Researcher: The target is a tetratricopeptide repeat protein from Campylobacter, possibly a single domain of it: QKACDGGNALGCYNLGVLYAKGQGVRQDYQKAAQLYQKACDGGNALGCYNLGVLYAKGQGVRQDYQKAAQLYQKACDGGNAVGCYNLGVLYKNSQSFSTAKQYYGKACDLGLQLGCDGYRKLNERGVN

The starting binder is a nanobody: QVQLVESGGGLVQPGGSLRLSCAASRSIIDFDLVGWYRQAPGKERESVASHITFGLTDYADSVKGRFTISRDNAKNTVYLQMNSLKPEDTAVYYCTTVSAATNRESWGQGTQVTVSS

Modelled complex:
């Protein structure tokens, strides 16, 4: 609790994880979402990513795929390769293939082989 | 670091079914992406199926409608149910996991699936 006071993004992220998993505290997704929001606002990419997951699942917040995509974008910009990959999947599923290829490429650049494979498959299909 | 062990492969006739299992050495609830890849002789590895943290799945076009990925967090196991198998599905199948916290992929050693009449 005190590690999150004063806007410490890493502390808020860590406390959010404890509430999401119920480790040492009663599990509480609404509290986890609040803490992840503080972490994300403080520049913690994992906080943005985890909040995006809560919005995608509707855990502790009302399900909202558009909000989740926005949060994955922030996570991706902050260097979270899985956030980039998730955006690639979301755009591919909505048939926005050029955008999907871009995000798979970002995931690849960040070291995620699944991103490299996604990029290659779209490139082979002639997607620019 | 997680260790992944695939099982359930084998020889099967066209039209048959197999269920692959991937046992993890620690809880898979901490992994944000789990997936299956395959590599046939002389071909590049390809993604077969992936299951991301909120239940969205992605399948290769060649397996849609025939394969289903799932996970059982309580058993630390990822599954691939393969139905209506074709000779083209012959490959070594690899289980993968990814942690968003580390951006790290982990891979198993693979299990052979052979579809032959």
């Amino acid at each position: 609790q005190k590690a999150c006071d004063g806007g410490n993004a890493l502390g808020c992220y860590n406390l959010g994880v404890l509430y999401a998993k119920g480790q040492g505290v009663r599990q509480d997704y609404q509290k986890a979402a609040q803490l992840y929001q503080k972490a994300c606002d403080g520049g913690n990419a994992l906080g943005c990513y985890n909040l995006g997951v809560l919005y995608a699942k509707g855990q502790g917040v009302r399900q909202d795929y558009q909000k989740a995509a926005q949060l994955y974008q922030k996570a991706c910009d902050g260097g979270n390769a899985v956030g980039c990959y998730n955006l690639g999947v979301l755009y591919k599923n909505s048939q926005s293939f050029s955008t999907a290829k871009q995000y798979y490429g970002k995931a690849c650049d960040l070291g995620l082989q699944l991103g490299c494979d996604g990029y290659r498959k779209l490139n082979e299909r002639g997607v620019n | 670091q997680v260790q992944l062990v695939e099982s359930g492969g084998g020889l099967v006739q066209p039209g048959g079914s197999l269920r692959l299992s991937c046992a993890a050495s620690r809880s898979i609830i901490d992994f944000d992406l789990v997936g299956w890849y395959r590599q046939a002789p002389g071909k590049e590895r390809e993604s077969v199926a992936s299951h991301i943290t909120f239940g969205l799945t992605d399948y290769a076009d060649s397996v849609k409608g025939r394969f289903t990925i799932s996970r059982d967090n309580a058993k630390n196991t990822v599954y691939l149910q393969m139905n209506s198998l074709k000779p083209e599905d012959t490959a070594v199948y690899y289980c993968t996991t990814v942690s968003a916290a580390t951006n790290r992929e982990s891979w198993g050693q693979g299990t052979q699936v052979t579809v032959s009449s």

Numbering is sequential along each chain, with no antibody scheme. How does the nanobody sit?

Modeller: Every structure and binding outcome here is computed, not measured. The nanobody lies across a mostly helical surface. In CDR1, Asp32 hydrogen-bonds to target Tyr49, and Leu33 rests against target Tyr85 and Leu114. In CDR2, Phe54 meets target Ala56, Lys57 and Tyr72, while Asp58 forms a salt bridge with target Lys92. CDR3 covers target Val82 and Leu112, and framework Tyr37 also reaches target Leu114.

Researcher: The first trial changes the binder's CDR2: Phe54→Trp/Leu56→Val/Tyr59→Phe. Besides Phe54's contacts, Leu56 grazes target Leu90 and Asn93, and Tyr59 has no steady partner. Does this do anything to predicted binding?

Modeller: Not really, it's neutral, so the starting design remains the incumbent, our best so far. Trp54 adds target Val53, Asn86 and Leu90 and hydrogen-bonds to Tyr72, but binder Thr53 loses its packing. Val56 and Phe59 touch little or nothing. The larger ring may simply displace its neighbour.

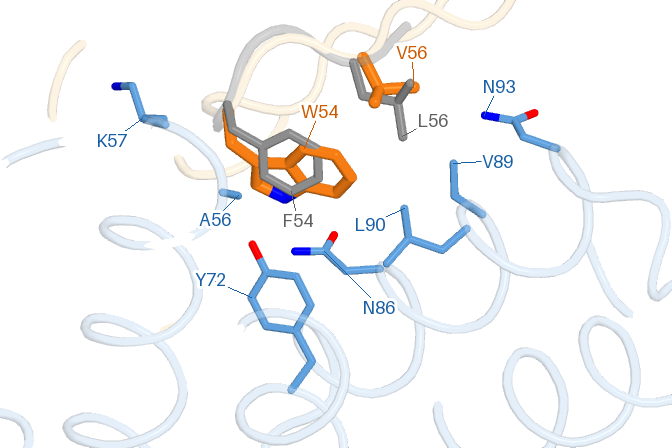
Phe54→Trp/Leu56→Val near target Tyr72, Asn86 and Leu90, with old side chains gray, new ones orange and target residues blue. The close-ups each come from a single predicted structure, whose polar contacts are dashed; some don't hold up in repeat predictions, and the text doesn't count them.

Researcher: Next is Asp58→Ala/Asn103→Asp. Asp58 pairs with target Lys92, and CDR3's Asn103 hydrogen-bonds to the backbone of target Gly79 and Ala81. Does the variant retain less predicted affinity than the incumbent?

Modeller: Yes, it retains less, and no reliable pose emerges. Alanine cannot form the salt bridge, and aspartate cannot donate hydrogen bonds as asparagine does. Either could matter.

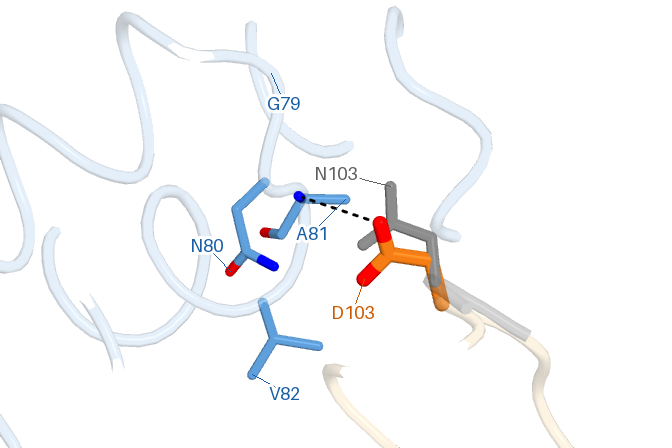
Asn103→Asp beside target Gly79, Asn80, Ala81 and Val82.

Researcher: Phe54→Met/Leu56→Tyr replaces the ring beside target Tyr72 and the leucine grazing target Leu90. Is the variant predicted to lose affinity?

Modeller: No, it is preserved, and the incumbent stays. Met54 contacts target Tyr72 and Leu90, and Tyr56 also settles against Leu90. The binder apparently doesn't need an aromatic ring at 54.

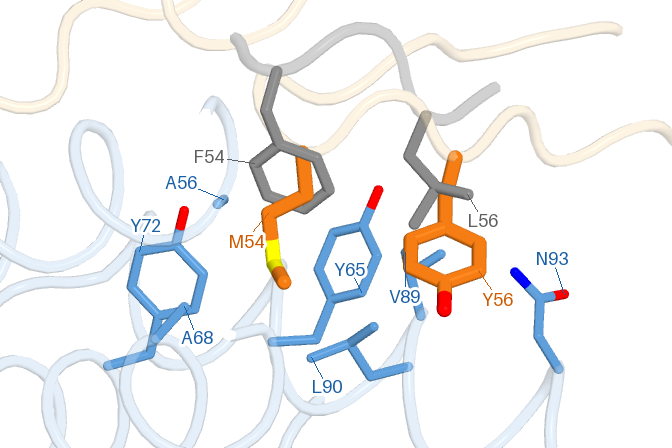
Phe54→Met/Leu56→Tyr near target Tyr65, Tyr72 and Leu90.

Researcher: Leu33→Tyr/Asp58→Trp/Ser99→Tyr alters the residue against target Tyr85 and Leu114, the partner of target Lys92, and a CDR3 serine skimming target Val82. Does it affect modelled binding?

Modeller: Yes, it weakens it greatly, and the placement becomes uncertain. Three bulky rings may crowd the interface, and the acid at 58 is gone, but these effects can't be separated.

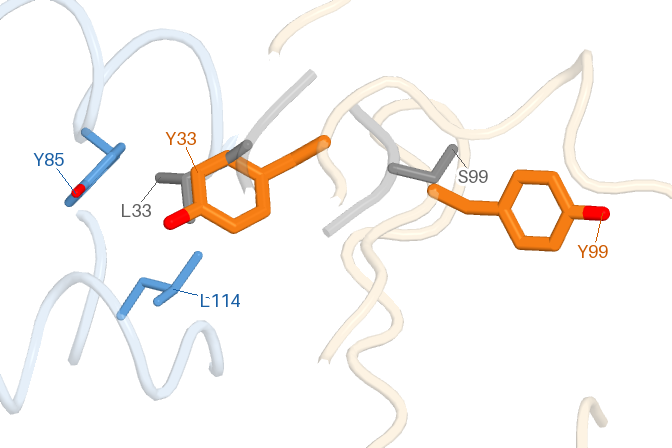
Leu33→Tyr/Ser99→Tyr with target Tyr85 and Leu114.

Researcher: Leu56→Phe/Asp58→Ser/Ser99→Lys revisits that salt bridge and the light contacts with target Leu90 and Val82. Is less affinity expected than for the incumbent?

Modeller: Yes, less, again without a trustworthy pose. Binder position 56 has already accepted tyrosine, so I suspect the missing acid at 58 or the new lysine at 99.

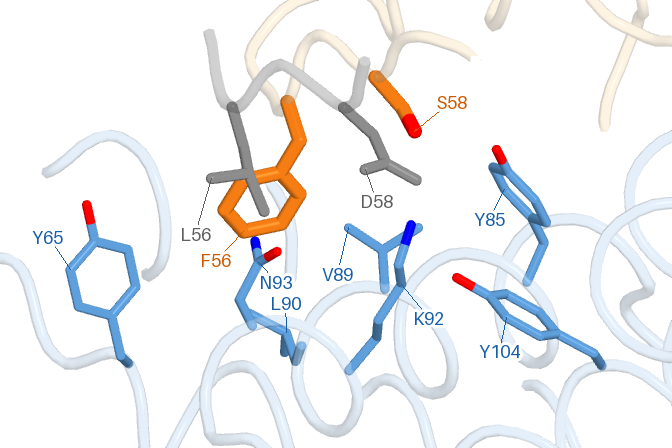
Leu56→Phe/Asp58→Ser near target Val89, Leu90 and Lys92.

Researcher: In Ile52→Gln/Leu56→Arg/Thr57→Arg, the old residues only brush the target: Ile52 at Tyr85 and Asn86, the other two around Asn93. Does the variant lose predicted affinity?

Modeller: No, it is preserved, and nothing is carried forward. Gln52 and Arg56 remain marginal, and Arg57 finds no stable partner. These polar side chains probably replace too little contact to matter.

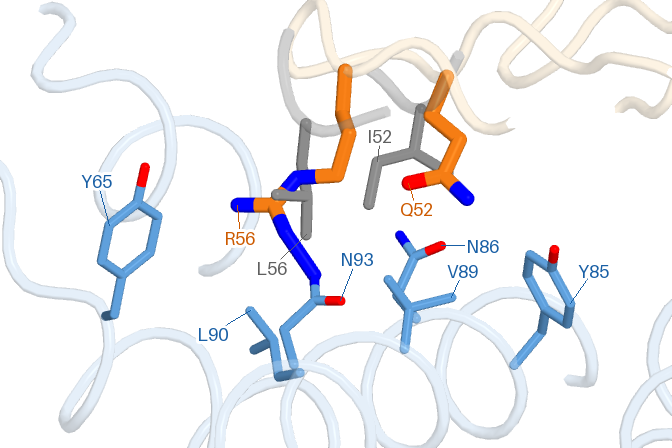
Ile52→Gln/Leu56→Arg near target Tyr85, Asn86, Val89 and Asn93.

Researcher: Asp58→Glu/Ser99→Gly lengthens the acid facing target Lys92 and removes the side chain skimming target Val82. Does that do anything to computed binding?

Modeller: Not really, so the incumbent stands. Glu58 keeps the salt bridge and leans on target Val89, Gly99 has no lasting contact, and CDR1 swaps some partners. Set against the variants lacking an acid at 58, this suggests charge matters more than length.

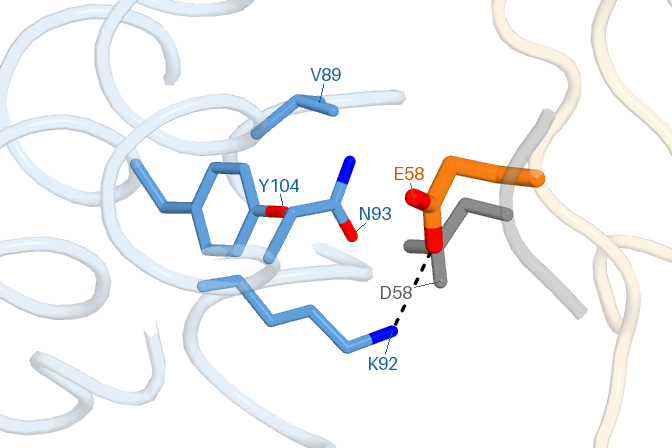
Asp58→Glu with target Val89, Lys92, Asn93 and Tyr104.

Researcher: Now Phe54→Leu/Ala100→Glu/Glu105→Ile. Phe54 lies by target Tyr72, and Ala100 on target Tyr49 and Val82. CDR3's Glu105 contacts target Leu112 and hydrogen-bonds to the backbone of Gln113 and Leu114. Does the variant retain less predicted affinity?

Modeller: No, about the same, and it isn't kept. Leu54 meets target Tyr72 and Leu90, Glu100 keeps only Tyr49, and Ile105 hardly reaches Gln113. New contacts from binder Phe31 may compensate, or Glu105's hydrogen bonds may be dispensable.

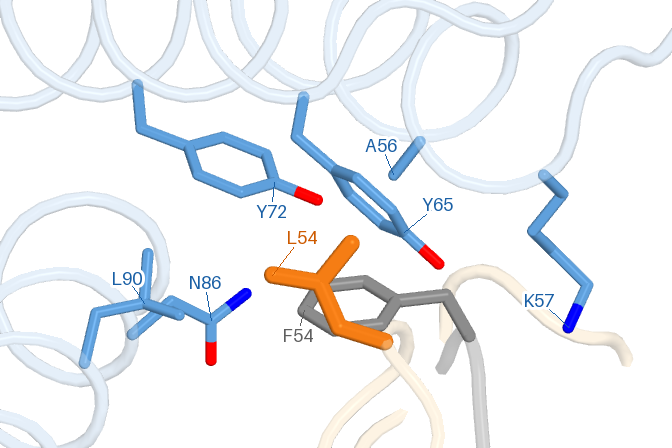
Phe54→Leu near target Tyr72, Asn86 and Leu90.

Researcher: Thr53→Ser/Glu105→Arg trims the threonine touching target Val53 and Lys57, and reverses the charge beside target Gln113. Is affinity predicted to fall?

Modeller: Yes, affinity is lost in the prediction. Ser53 keeps a backbone hydrogen bond to target Lys57 but leaves Val53, and Arg105 contacts only Gln113. Framework Glu44 and Arg45 also lose their salt bridges to target Arg120 and Asp117. The arginine may disturb that edge, though it isn't tested alone.

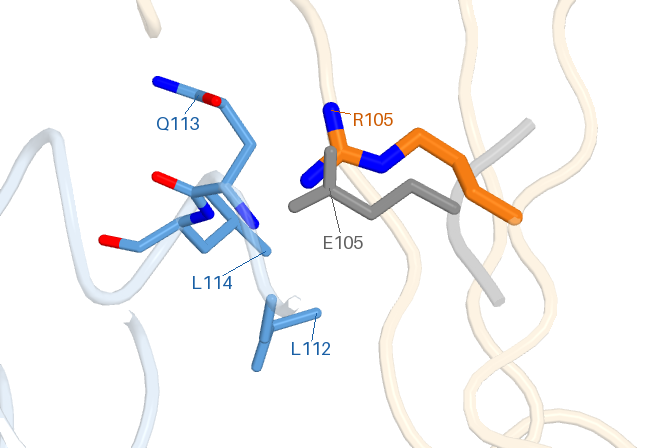
Glu105→Arg beside target Leu112, Gln113 and Leu114.

Researcher: Ile52→Leu/Phe54→Asp changes the residue brushing target Tyr85 and Asn86, and the ring against target Ala56, Lys57 and Tyr72. Does it alter predicted binding?

Modeller: Yes, it strengthens it, and this becomes the incumbent. Leu52 now packs against target Tyr85 and Asn86, while Asp54 hydrogen-bonds to Tyr72 and Asn86. Binder Ser50 gains a hydrogen bond to target Tyr85. Leucine's later branch point may fit better, and the polar groups around 54 may favor a small polar partner. Neither change can claim the gain alone.

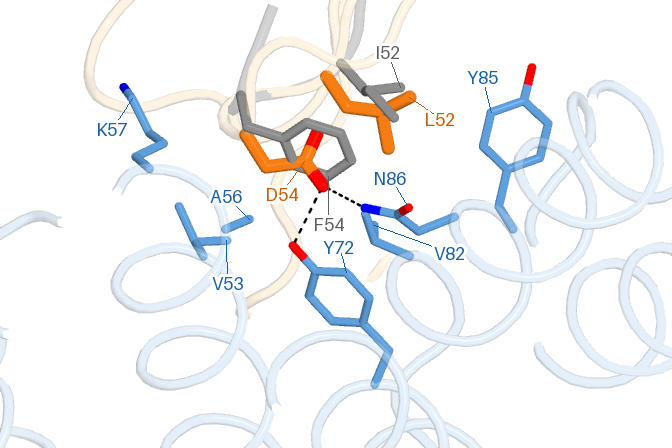
Phe54→Asp/Ile52→Leu among target Tyr72, Tyr85 and Asn86.

Researcher: On that design comes Leu52→Ala/Asp58→Ile/Glu105→Phe. The old residues engage target Tyr85 and Asn86, Val89 and Lys92, and Leu112 through Leu114, respectively. Does it retain less modelled affinity than the incumbent?

Modeller: Yes, it retains less. Ala52 scarcely reaches target Asn86, Ile58 touches Lys92 without pairing with its charge, and Phe105 meets only Gln113. Losing both packing and the salt bridge plausibly explains it.

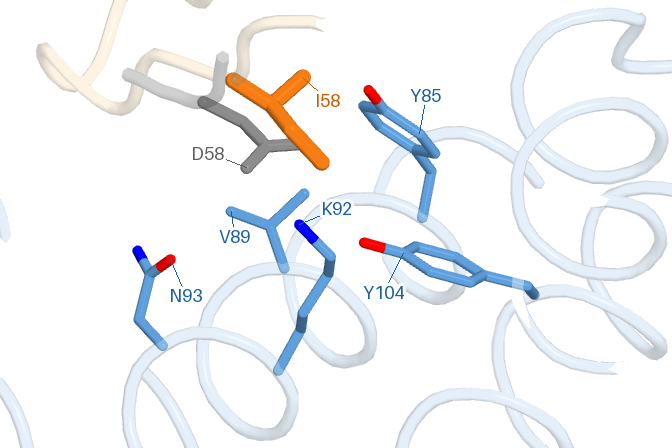
Asp58→Ile near target Tyr85, Val89 and Lys92.

Researcher: Then Leu52→Met/Thr53→Val/Leu56→His. Leu52 sits on target Tyr85 and Asn86, Thr53 by target Val53 and Lys57, and Leu56 now on target Val89 and Leu90. Does the variant lose predicted affinity?

Modeller: No, it is preserved, and the incumbent remains. Met52 shifts to target Asn86 and Val89, and His56 to Tyr65 and Leu90. The new valine keeps target Val53 but drops the backbone bond to Lys57. Side chains of comparable bulk seem to substitute adequately.

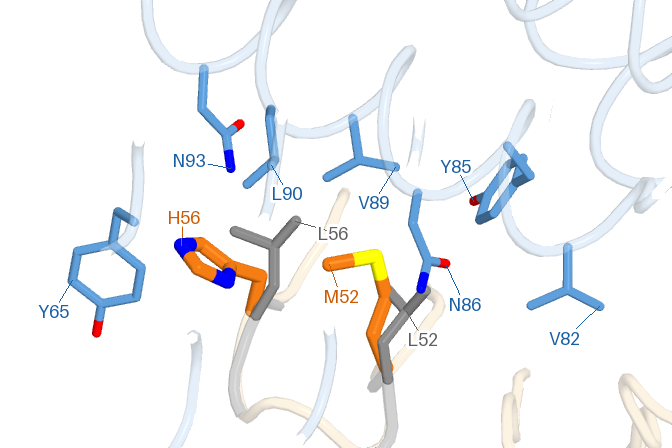
Leu56→His/Leu52→Met near target Tyr65, Asn86, Val89 and Leu90.

Researcher: Ser50→Glu/Thr53→Ser/Asp58→Glu replaces the CDR2 residues bonded to target Tyr85, Lys57 and Lys92, respectively. Does it do anything to expected binding?

Modeller: Not really, so it isn't adopted. Glu50 still bonds to target Tyr85, Ser53 switches to Tyr49, and Glu58 keeps Lys92 while adding Asn93. Binder Leu56 loses its packing, perhaps cancelling any benefit.

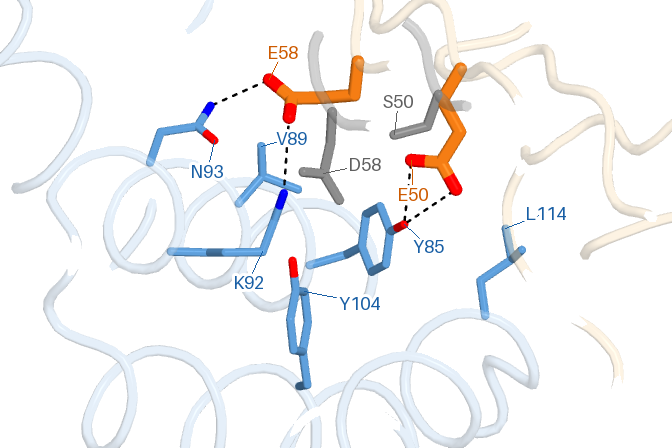
Asp58→Glu/Ser50→Glu with target Tyr85, Lys92 and Asn93.

Researcher: Next is Tyr59→Val/Asn103→Leu/Glu105→Asp. Tyr59 grazes target Lys92, while Asn103 and Glu105 bond to the target backbone around Ala81 and Gln113. Does it retain less predicted affinity than the incumbent?

Modeller: No, it holds more, and all three changes carry forward. Leu103 nestles against target Ala81 and Gly111, Val59 stays peripheral, and Asp105 has no steady partner. Binder Leu33 gains target Leu112, and Asp58 gains a hydrogen bond to target Tyr104. Nonpolar packing may suit this patch better than those backbone bonds, though no change is isolated.

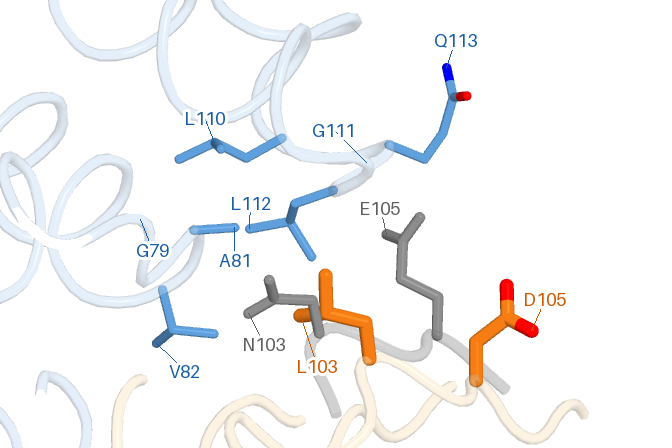
Asn103→Leu/Glu105→Asp near target Ala81, Gly111, Leu112 and Gln113.

Researcher: Ser50→Ile/Asp54→Ser/Ala101→Arg follows. Ser50 hydrogen-bonds to target Tyr85, Asp54 to target Tyr72 and Asn86, and CDR3's Ala101 touches target Leu46. Is the variant predicted to lose affinity?

Modeller: No, it gains predicted affinity and becomes the incumbent. Ile50 joins the packing around target Leu114. Ser54 keeps the bond to target Asn86 and rests against Tyr72, while Arg101 still meets Leu46. Framework Ser47 gains a hydrogen bond to target Lys121. Covering Leu114 more fully may help, but the changes share the credit.

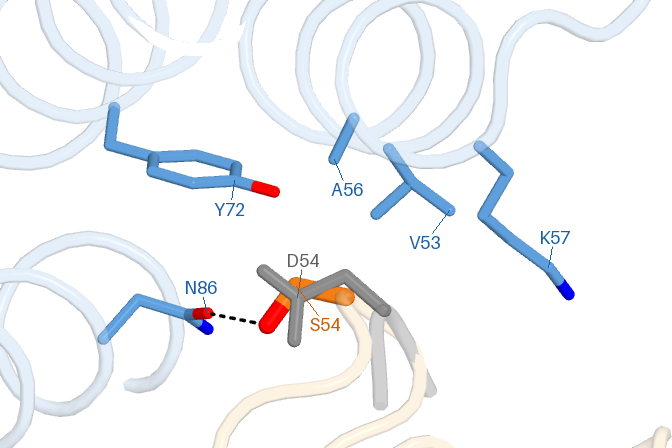
Asp54→Ser near target Val53, Tyr72 and Asn86.

Researcher: Asp32→Asn/Leu52→Arg/Leu56→Asn alters the acid bonded to target Tyr49, the leucine on target Tyr85, Asn86 and Val89, and the leucine on target Val89 and Leu90. Does it affect predicted binding?

Modeller: Yes, it weakens it greatly, leaving no dependable pose. Both positions, 52 and 56, accepted polar residues when they made little contact. Now that they pack closely, burying a charge at 52 and an amide at 56 may be costly. Asn32 could also contribute.

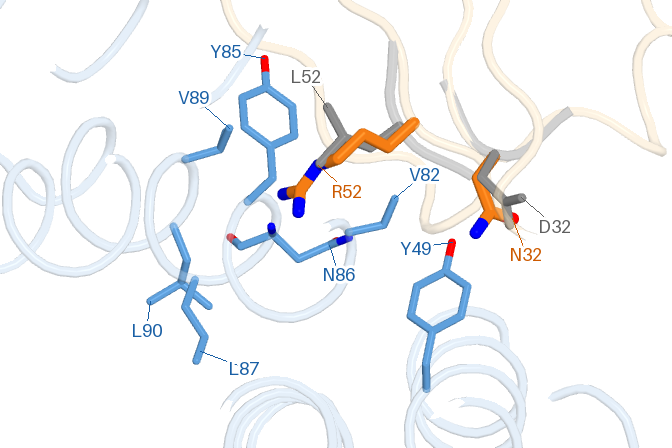
Leu52→Arg/Asp32→Asn laid onto the earlier design's pose, near target Tyr49, Tyr85, Asn86 and Val89.

Researcher: Which design is best overall?

Modeller: The one carrying Ser50→Ile/Ile52→Leu/Phe54→Ser/Tyr59→Val/Ala101→Arg/Asn103→Leu/Glu105→Asp. It has a confident modelled interface and far better predicted binding than the start: QVQLVESGGGLVQPGGSLRLSCAASRSIIDFDLVGWYRQAPGKERESVAIHLTSGLTDVADSVKGRFTISRDNAKNTVYLQMNSLKPEDTAVYYCTTVSARTLRDSWGQGTQVTVSS

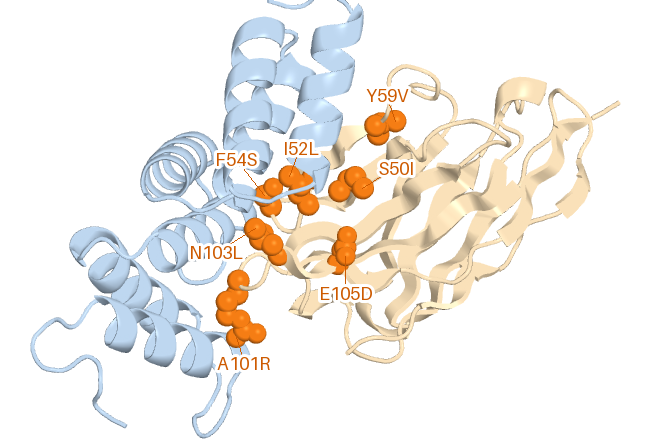
The whole final complex, with the target pale blue, the binder pale orange and side chains that differ from the start as orange spheres.

Researcher: What does this target want from a binder?

Modeller: The predictions favor an acid at binder position 58, facing target Lys92. Aspartate and glutamate both serve, and every variant without one fares worse, though always alongside other changes.

They also favor medium-sized nonpolar side chains: binder Leu33 and Ile50 on target Leu114, Leu52 and Leu56 around target Val89, and Leu103 against target Ala81 and Gly111. Binder position 54 is tolerant, but the improved designs have a small polar residue bonding to target Asn86. The best design also keeps binder Asp32 and Ala100 against target Tyr49.

The predictions argue against removing the acid at 58, adding several bulky rings at once, or making 52 and 56 polar together once they are packed. Arginine and phenylalanine at 105 also appear only in poorer designs. Since every trial combines changes, these preferences remain inferences.